# Side-chain edits in a nanobody against an RNA-binding protein

Target, an RNA-binding protein: MDDKIEKVRVDKWLWWTRFYKTRSLSAKMISSGVVRLNSRRVRKPSAEITIDDVLTLRHGKVVRVIKVLSLEEGRKSYDKAKKMYEDIEQIK

Starting nanobody (both chains numbered sequentially): EVQLVESGGGLVQPGRSLTLSCAASGFTISNFWLGWYRQAPGKQRELVAAIVFSYKQYADSVKGRFTISRDNAKNSIYLQMNSLRPEDTALYYCAADGLFSLDEYWGQGTQVTVSS

The two are predicted to dock like this:
């Protein structure tokens, strides 16, 4: 059993953490190529992420660099969502 | 015409240092994700270092030995390579990838050979 390496789909996680309003929008944004996982542009919404992964993503008119801190399932309130990641840098 | 041109490669002994430079023309690097990749014979191309504004990432195999930097005024990206090892031998590529566009640019590479 490989429970030390938890992974979740990036489209779910970006929806859970409120970066995107719906899971459908999250998948669409990933497919358009505006999300990088660590060093690679990700186009498959099913791509998986884990703790300490770094996402570079377009959020509105800014680019955000964030580090994954939690994989807790479910769409969170704003206050809980912001605890699931670390903002490293924001670029406008 | 968009170009990325690497320079600074060469043959060096283990333990020595090299600085790679990448000069960009035809675009401004300021709104780009910037990276150095390398490819050794028979292996897949791998990311060595990347920089997004001030945030830097490194491959585990080079952490503590390599430093990426950028100079927006010179429109250039650098890789300082210290404590070189034979396994660092590779063709090193500079790459730029748009943060607000899907533009992707690659250099032609500069060879680094680390040998006794």
């Amino acid at each position: 059993m490989d429970d030390k390496i938890e992974k979740v789909r990036v489209d779910k996680w970006l929806w859970w953490t409120r970066f995107y309003k719906t899971r459908s929008l999250s998948a669409k944004m990933i497919s358009s190529g505006v999300v990088r996982l660590n060093s690679r542009r990700v186009r498959k919404p099913s791509a998986e992420i884990t703790i300490d992964d770094v996402l570079t993503l377009r959020h509105g008119k800014v680019v955000r660099v964030i580090k994954v801190l939690s994989l807790e399932e479910g769409r969170k309130s704003y206050d809980k969502a912001k605890k699931m990641y670390e903002d490293i840098e924001q670029i406008k | 015409e968009v170009q990325l041109v690497e320079s600074g490669g060469g043959l060096v002994q283990p333990g020595r240092s090299l600085t790679l430079s990448c000069a960009a023309s035809g675009f401004t690097i300021s709104n780009f994700w910037l990276g150095w990749y390398r490819q050794a014979p028979g292996k897949q191309r791998e990311l060595v270092a990347a920089i997004v504004f001030s945030y830097k990432q490194y491959a585990d195999s080079v952490k503590g030995r390599f430093t990426i930097s950028r100079d927006n005024a010179k429109n250039s990206i650098y890789l300082q390579m210290n404590s070189l090892r034979p396994e660092d031998t590779a063709l090193y590529y500079c790459a730029a990838d748009g943060l607000f566009s899907l533009d992707e640019y690659w250099g032609q590479g500069t060879q680094v050979t680390v040998s006794s």

All structures and binding outcomes here came from computation rather than experiment.

## Step 1: Y55→P and L102→Q

Pairing Y55→P in CDR2 with L102→Q in CDR3 lowered predicted affinity. Y55 had rested on the target's hydrophobic strand residues V54, V65 and I88, and L102 on its loop residues G33 and R41. The variant could not be placed reliably, so lost packing was only a likely cause. The starting design remained the incumbent, the best so far.

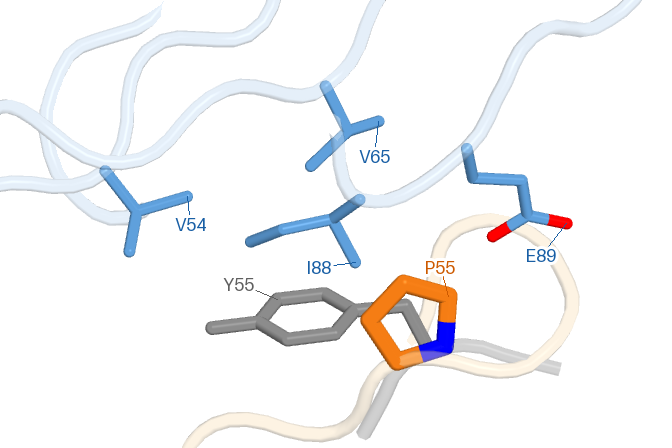
Y55→P beside target V54, V65, I88 and E89, with the old side chain gray, the new one orange and target residues blue. Dashes in these pictures mark polar contacts in a single prediction; only those that persist from model to model count as bonds in the text.

## Step 2: E104→F

The CDR3 edit E104→F left the modelled interaction about as strong as before. Neither glutamate nor phenylalanine touched the target consistently, and the edit was not kept.

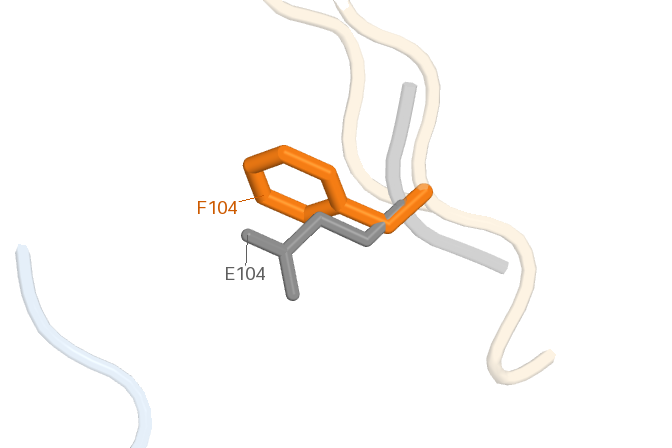
E104→F, with no target residue near enough to draw.

## Step 3: Y55→M and F100→V

With Y55→M and the CDR3 edit F100→V, the modelled interaction got weaker. Both rings had covered hydrophobic strand residues, F100 lying against target V63. No dependable pose emerged. The replacements may have covered that surface less well, though neither could be blamed individually, and both were dropped.

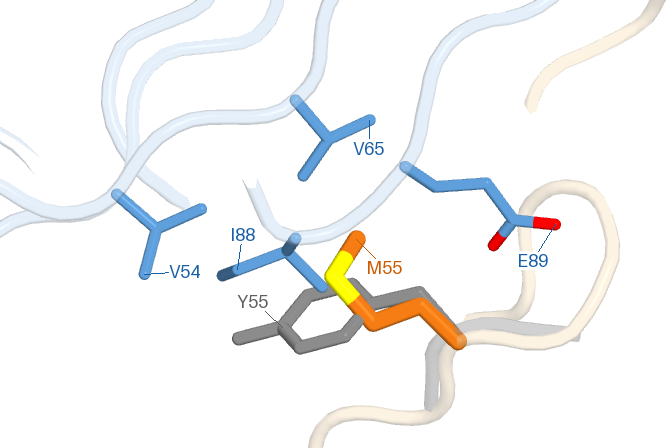
Y55→M laid onto the incumbent's pose, near target V54, V65, I88 and E89.

## Step 4: F53→G

F53→G in CDR2 gave much higher predicted affinity. Phenylalanine had leaned on target I91, whereas glycine only grazed I91 and E89. Binder L99 and F100 now both reached I91, and F100 also met target V62. The bulky ring had probably kept CDR3 from settling against these strands. This variant became the incumbent.

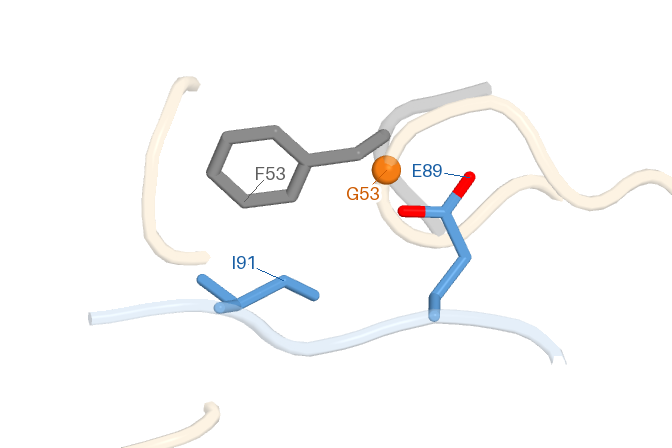
F53→G near target E89 and I91.

## Step 5: L102→F and E104→F

The modelled interaction grew stronger with L102→F and E104→F, and both were carried forward. Where leucine had touched only target G33, F102 also reached S32 and R41. F104 found no steady partner, and binder W33 lost target S39. The contacts pointed to position 102, but that edit was not tested alone.

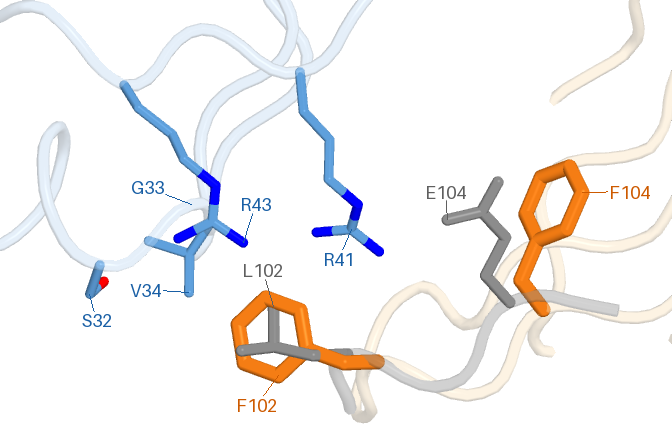
L102→F and E104→F with target S32, G33, V34, R41 and R43.

## Step 6: V52→L and F102→D

Predicted affinity fell sharply when V52→L in CDR2 accompanied F102→D. L52 kept valine's contact with target V65 and added I91. D102 exchanged the ring's packing for salt bridges to target R41 and R43. Such bridges may not repay the cost of stripping water from a carboxylate, although L52 could also have contributed. The incumbent stood.

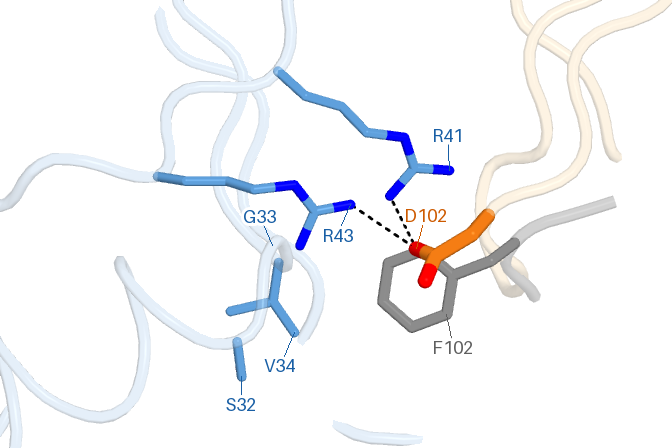
F102→D near target S32, G33, R41 and R43.

## Step 7: W33→L

In CDR1, W33→L raised predicted affinity and was kept. Tryptophan had lain against target R36, while leucine met the target's loop residue S39. Binder framework residue L47 gained target R40, although F102 lost its packing against R41. A more compact but still hydrophobic side chain seemed to fit this loop better.

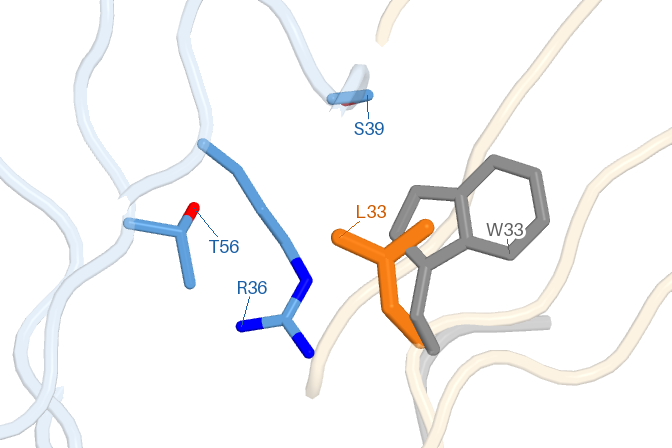
W33→L with target R36, S39 and T56.

## Step 8: F104→E

The reversal F104→E made little difference to predicted affinity. Neither residue held a steady contact, and binder F102 regained target R41 while binder L47 lost target R40. The incumbent retained F104.

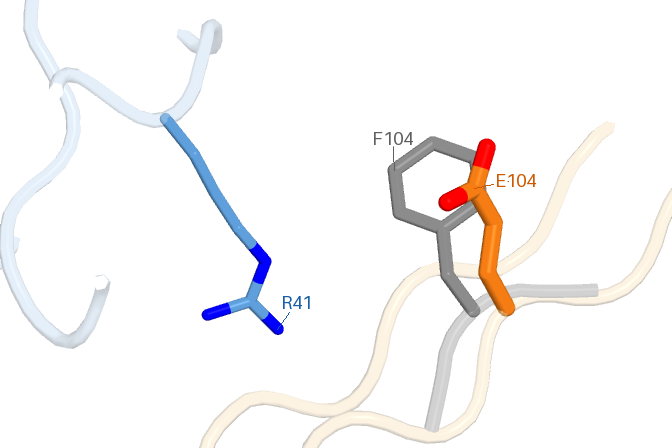
F104→E near target R41.

## Step 9: G53→E and F102→L

Together, G53→E and F102→L strengthened the modelled interaction and gave a new incumbent. E53 packed against target E89 and I91, which glycine had only brushed; perhaps its flexible chain fitted where a rigid ring had not. F102 had been touching target V34, whereas L102 met G33 and made a backbone hydrogen bond to R41.

CDR3 contacts shifted around that target arginine. Binder G98 and S101 lost their backbone bonds to it, D103 gained one, and D97 and F104 packed against it. The benefit could not be assigned to either edit alone.

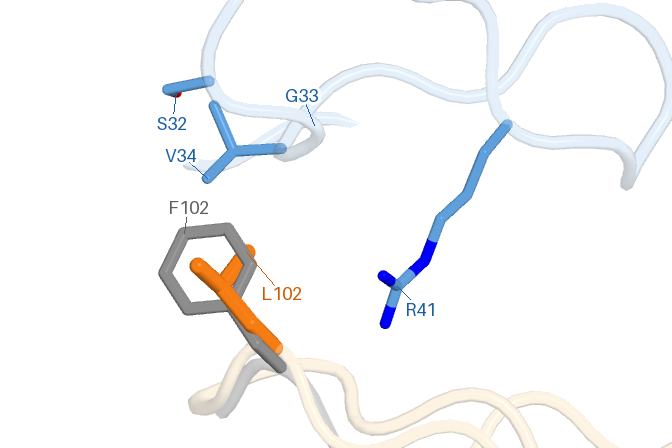
F102→L beside target S32, G33, V34 and R41.

## Step 10: S54→Y and L99→E

S54→Y in CDR2 and L99→E in CDR3 made the modelled interaction far weaker and were discarded. S54 had hydrogen-bonded to target E89 through both backbone and side chain, and L99 had covered target V63. The variant had no trustworthy pose. Crowding at the serine's site and a charge against hydrophobic valine were both plausible causes.

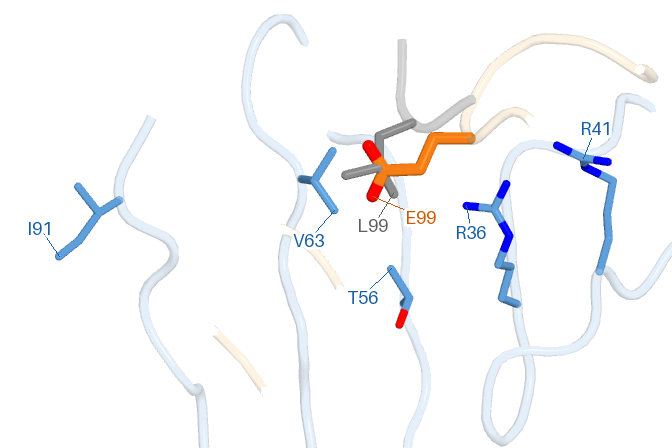
L99→E among target R36, R41, T56, V63 and I91.

## Step 11: Y55→F

Predicted affinity held roughly level after Y55→F. Phenylalanine covered target V54, V65 and I88 as tyrosine had, suggesting that the ring mattered more than its hydroxyl. Y55 stayed.

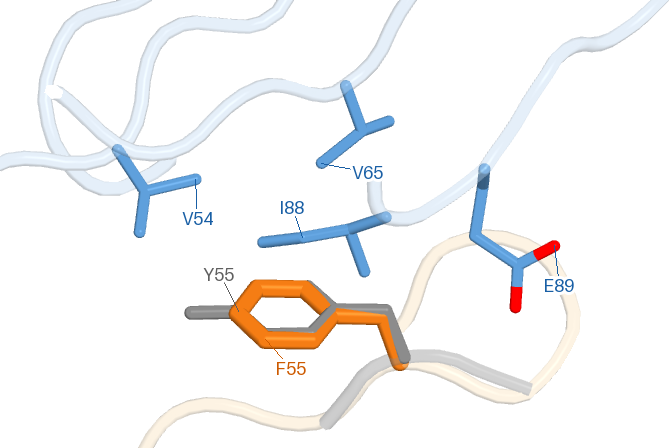
Y55→F with target V54, V65, I88 and E89.

## Step 12: L33→S and D103→W

Combining L33→S with the CDR3 edit D103→W gave much lower predicted affinity, and neither was kept. Leucine had been touching target S39 and T56, but serine made no lasting contact. W103 preserved the backbone bond to target R41, while neighbouring F104 lost its packing there. Either loss could have mattered.

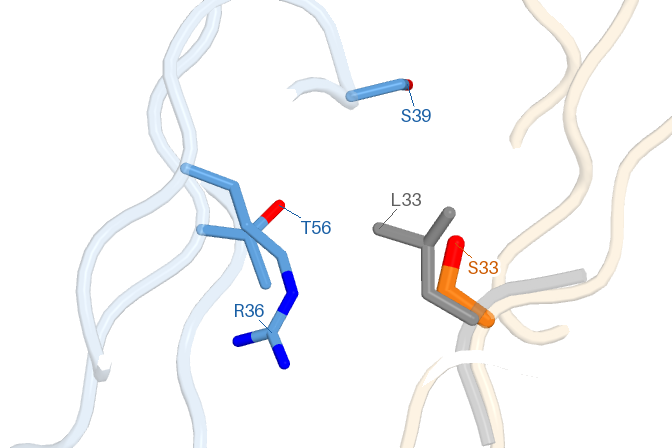
L33→S near target R36, S39 and T56.

## Step 13: F104→H

F104→H weakened the modelled interaction, so the incumbent was unchanged. Phenylalanine by now lay against target R41, and histidine did not hold that contact. Binder D97 also stopped packing on R41, as did binder L47 on target R40. A smaller, more polar ring apparently suited this arrangement of CDR3 less well.

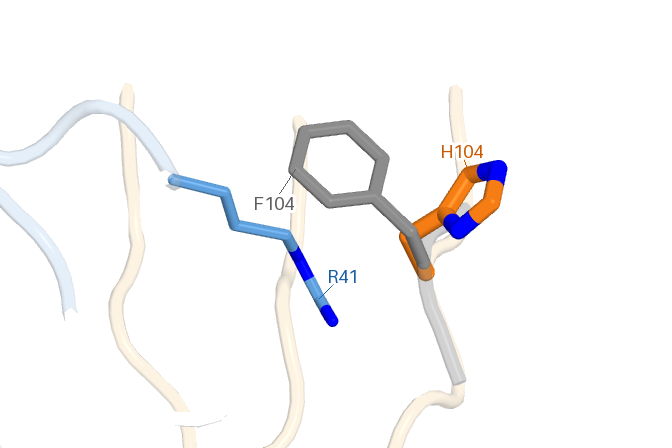
F104→H beside target R41.

## Step 14: F104→Y

With F104→Y, predicted affinity was essentially unchanged. Tyrosine kept the contact with target R41, consistent with either six-membered ring offering a suitable face to arginine. Binder F100 gained target R58, while binder Q57 lost a hydrogen bond to target N38. F104 was retained.

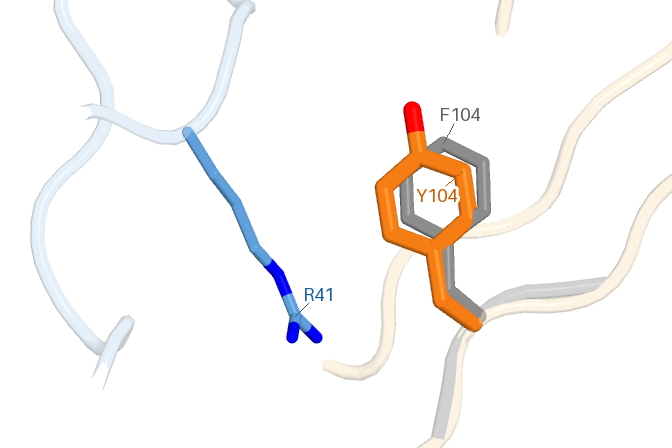
F104→Y beside target R41.

## Step 15: D103→T

D103→T had no clear effect on the modelled interaction and was not adopted. Both residues bonded to target R41 through the backbone, which probably explained why the negative charge was dispensable.

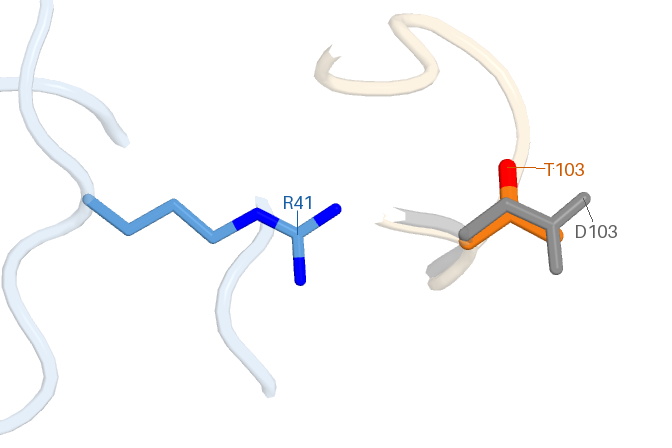
D103→T near target R41.

## Step 16: L102→D

Predicted affinity was lower with L102→D. Aspartate kept the backbone bond to target R41 and formed salt bridges with R41 and R43, but gave up packing on G33. Binder F104 also lost R41. As in step 6, but now without a second edit, charge pairing appeared a poor trade for nonpolar contact. L102 stayed.

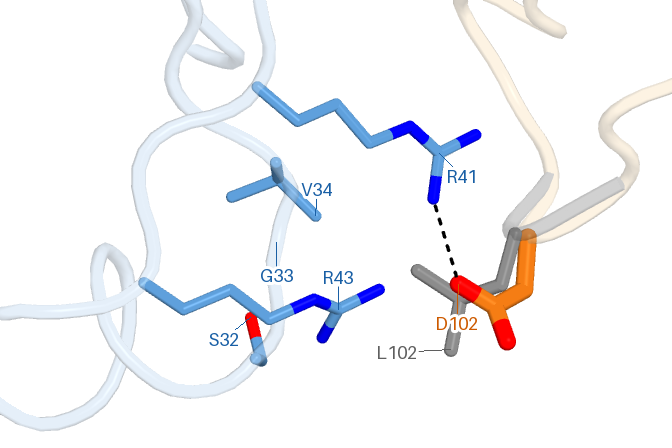
L102→D with target G33, V34, R41 and R43.

## Step 17: V52→Y

After V52→Y, the modelled interaction was about equally strong. Tyrosine kept valine's contact with target V65, added T56 and I91, and hydrogen-bonded to S39 and T56. However, binder E53 now sat close to the like charge of target E89, which may have offset those gains. The incumbent kept V52.

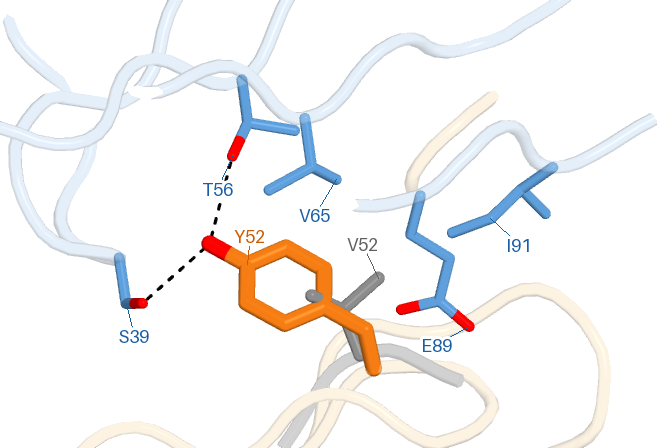
V52→Y among target S39, T56, V65, E89 and I91.

## What the predictions favored

The best design was the incumbent from step 9: EVQLVESGGGLVQPGRSLTLSCAASGFTISNFLLGWYRQAPGKQRELVAAIVESYKQYADSVKGRFTISRDNAKNSIYLQMNSLRPEDTALYYCAADGLFSLDFYWGQGTQVTVSS

It differed from the start by W33→L, F53→E and E104→F, and had a confidently modelled interface and much higher predicted affinity.

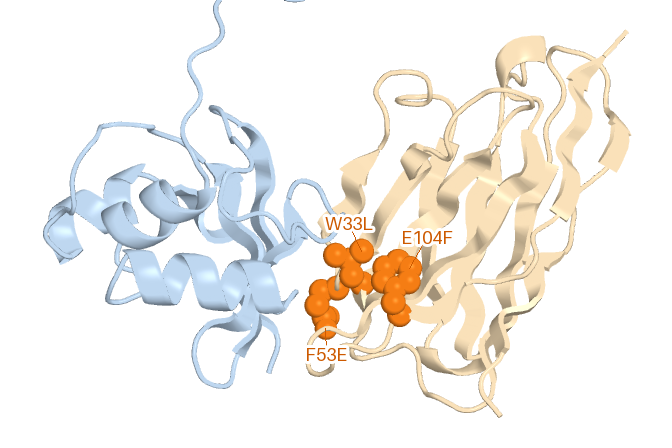
The final complex, with the target pale blue, the binder pale orange and side chains that differ from the start as orange spheres.

On the target's strands, the predictions favored hydrophobic cover: tyrosine or phenylalanine at binder position 55 over target V54, V65 and I88, with binder L99 and F100 around target V63. Binder position 52 accepted valine or tyrosine, and S54 supplied hydrogen bonds to target E89. Position 53 did better without phenylalanine, accommodating glycine or, in a paired edit, glutamate.

Around target R36 to R41, the predictions favored leucine at binder position 33, a hydrophobic residue at 102, and phenylalanine or tyrosine at 104 once that position reached R41. Position 103 bonded through its backbone and tolerated threonine. Binder D97 formed salt bridges with target R36 and R41, and binder Q57 hydrogen-bonded to target N38 and S39, though neither was varied.

The clearest choices to avoid were phenylalanine at 53, tryptophan at 33, aspartate at 102 and histidine at 104. Paired edits also cautioned against removing the rings at 55 and 100, enlarging S54, charging L99 or shrinking position 33 to serine.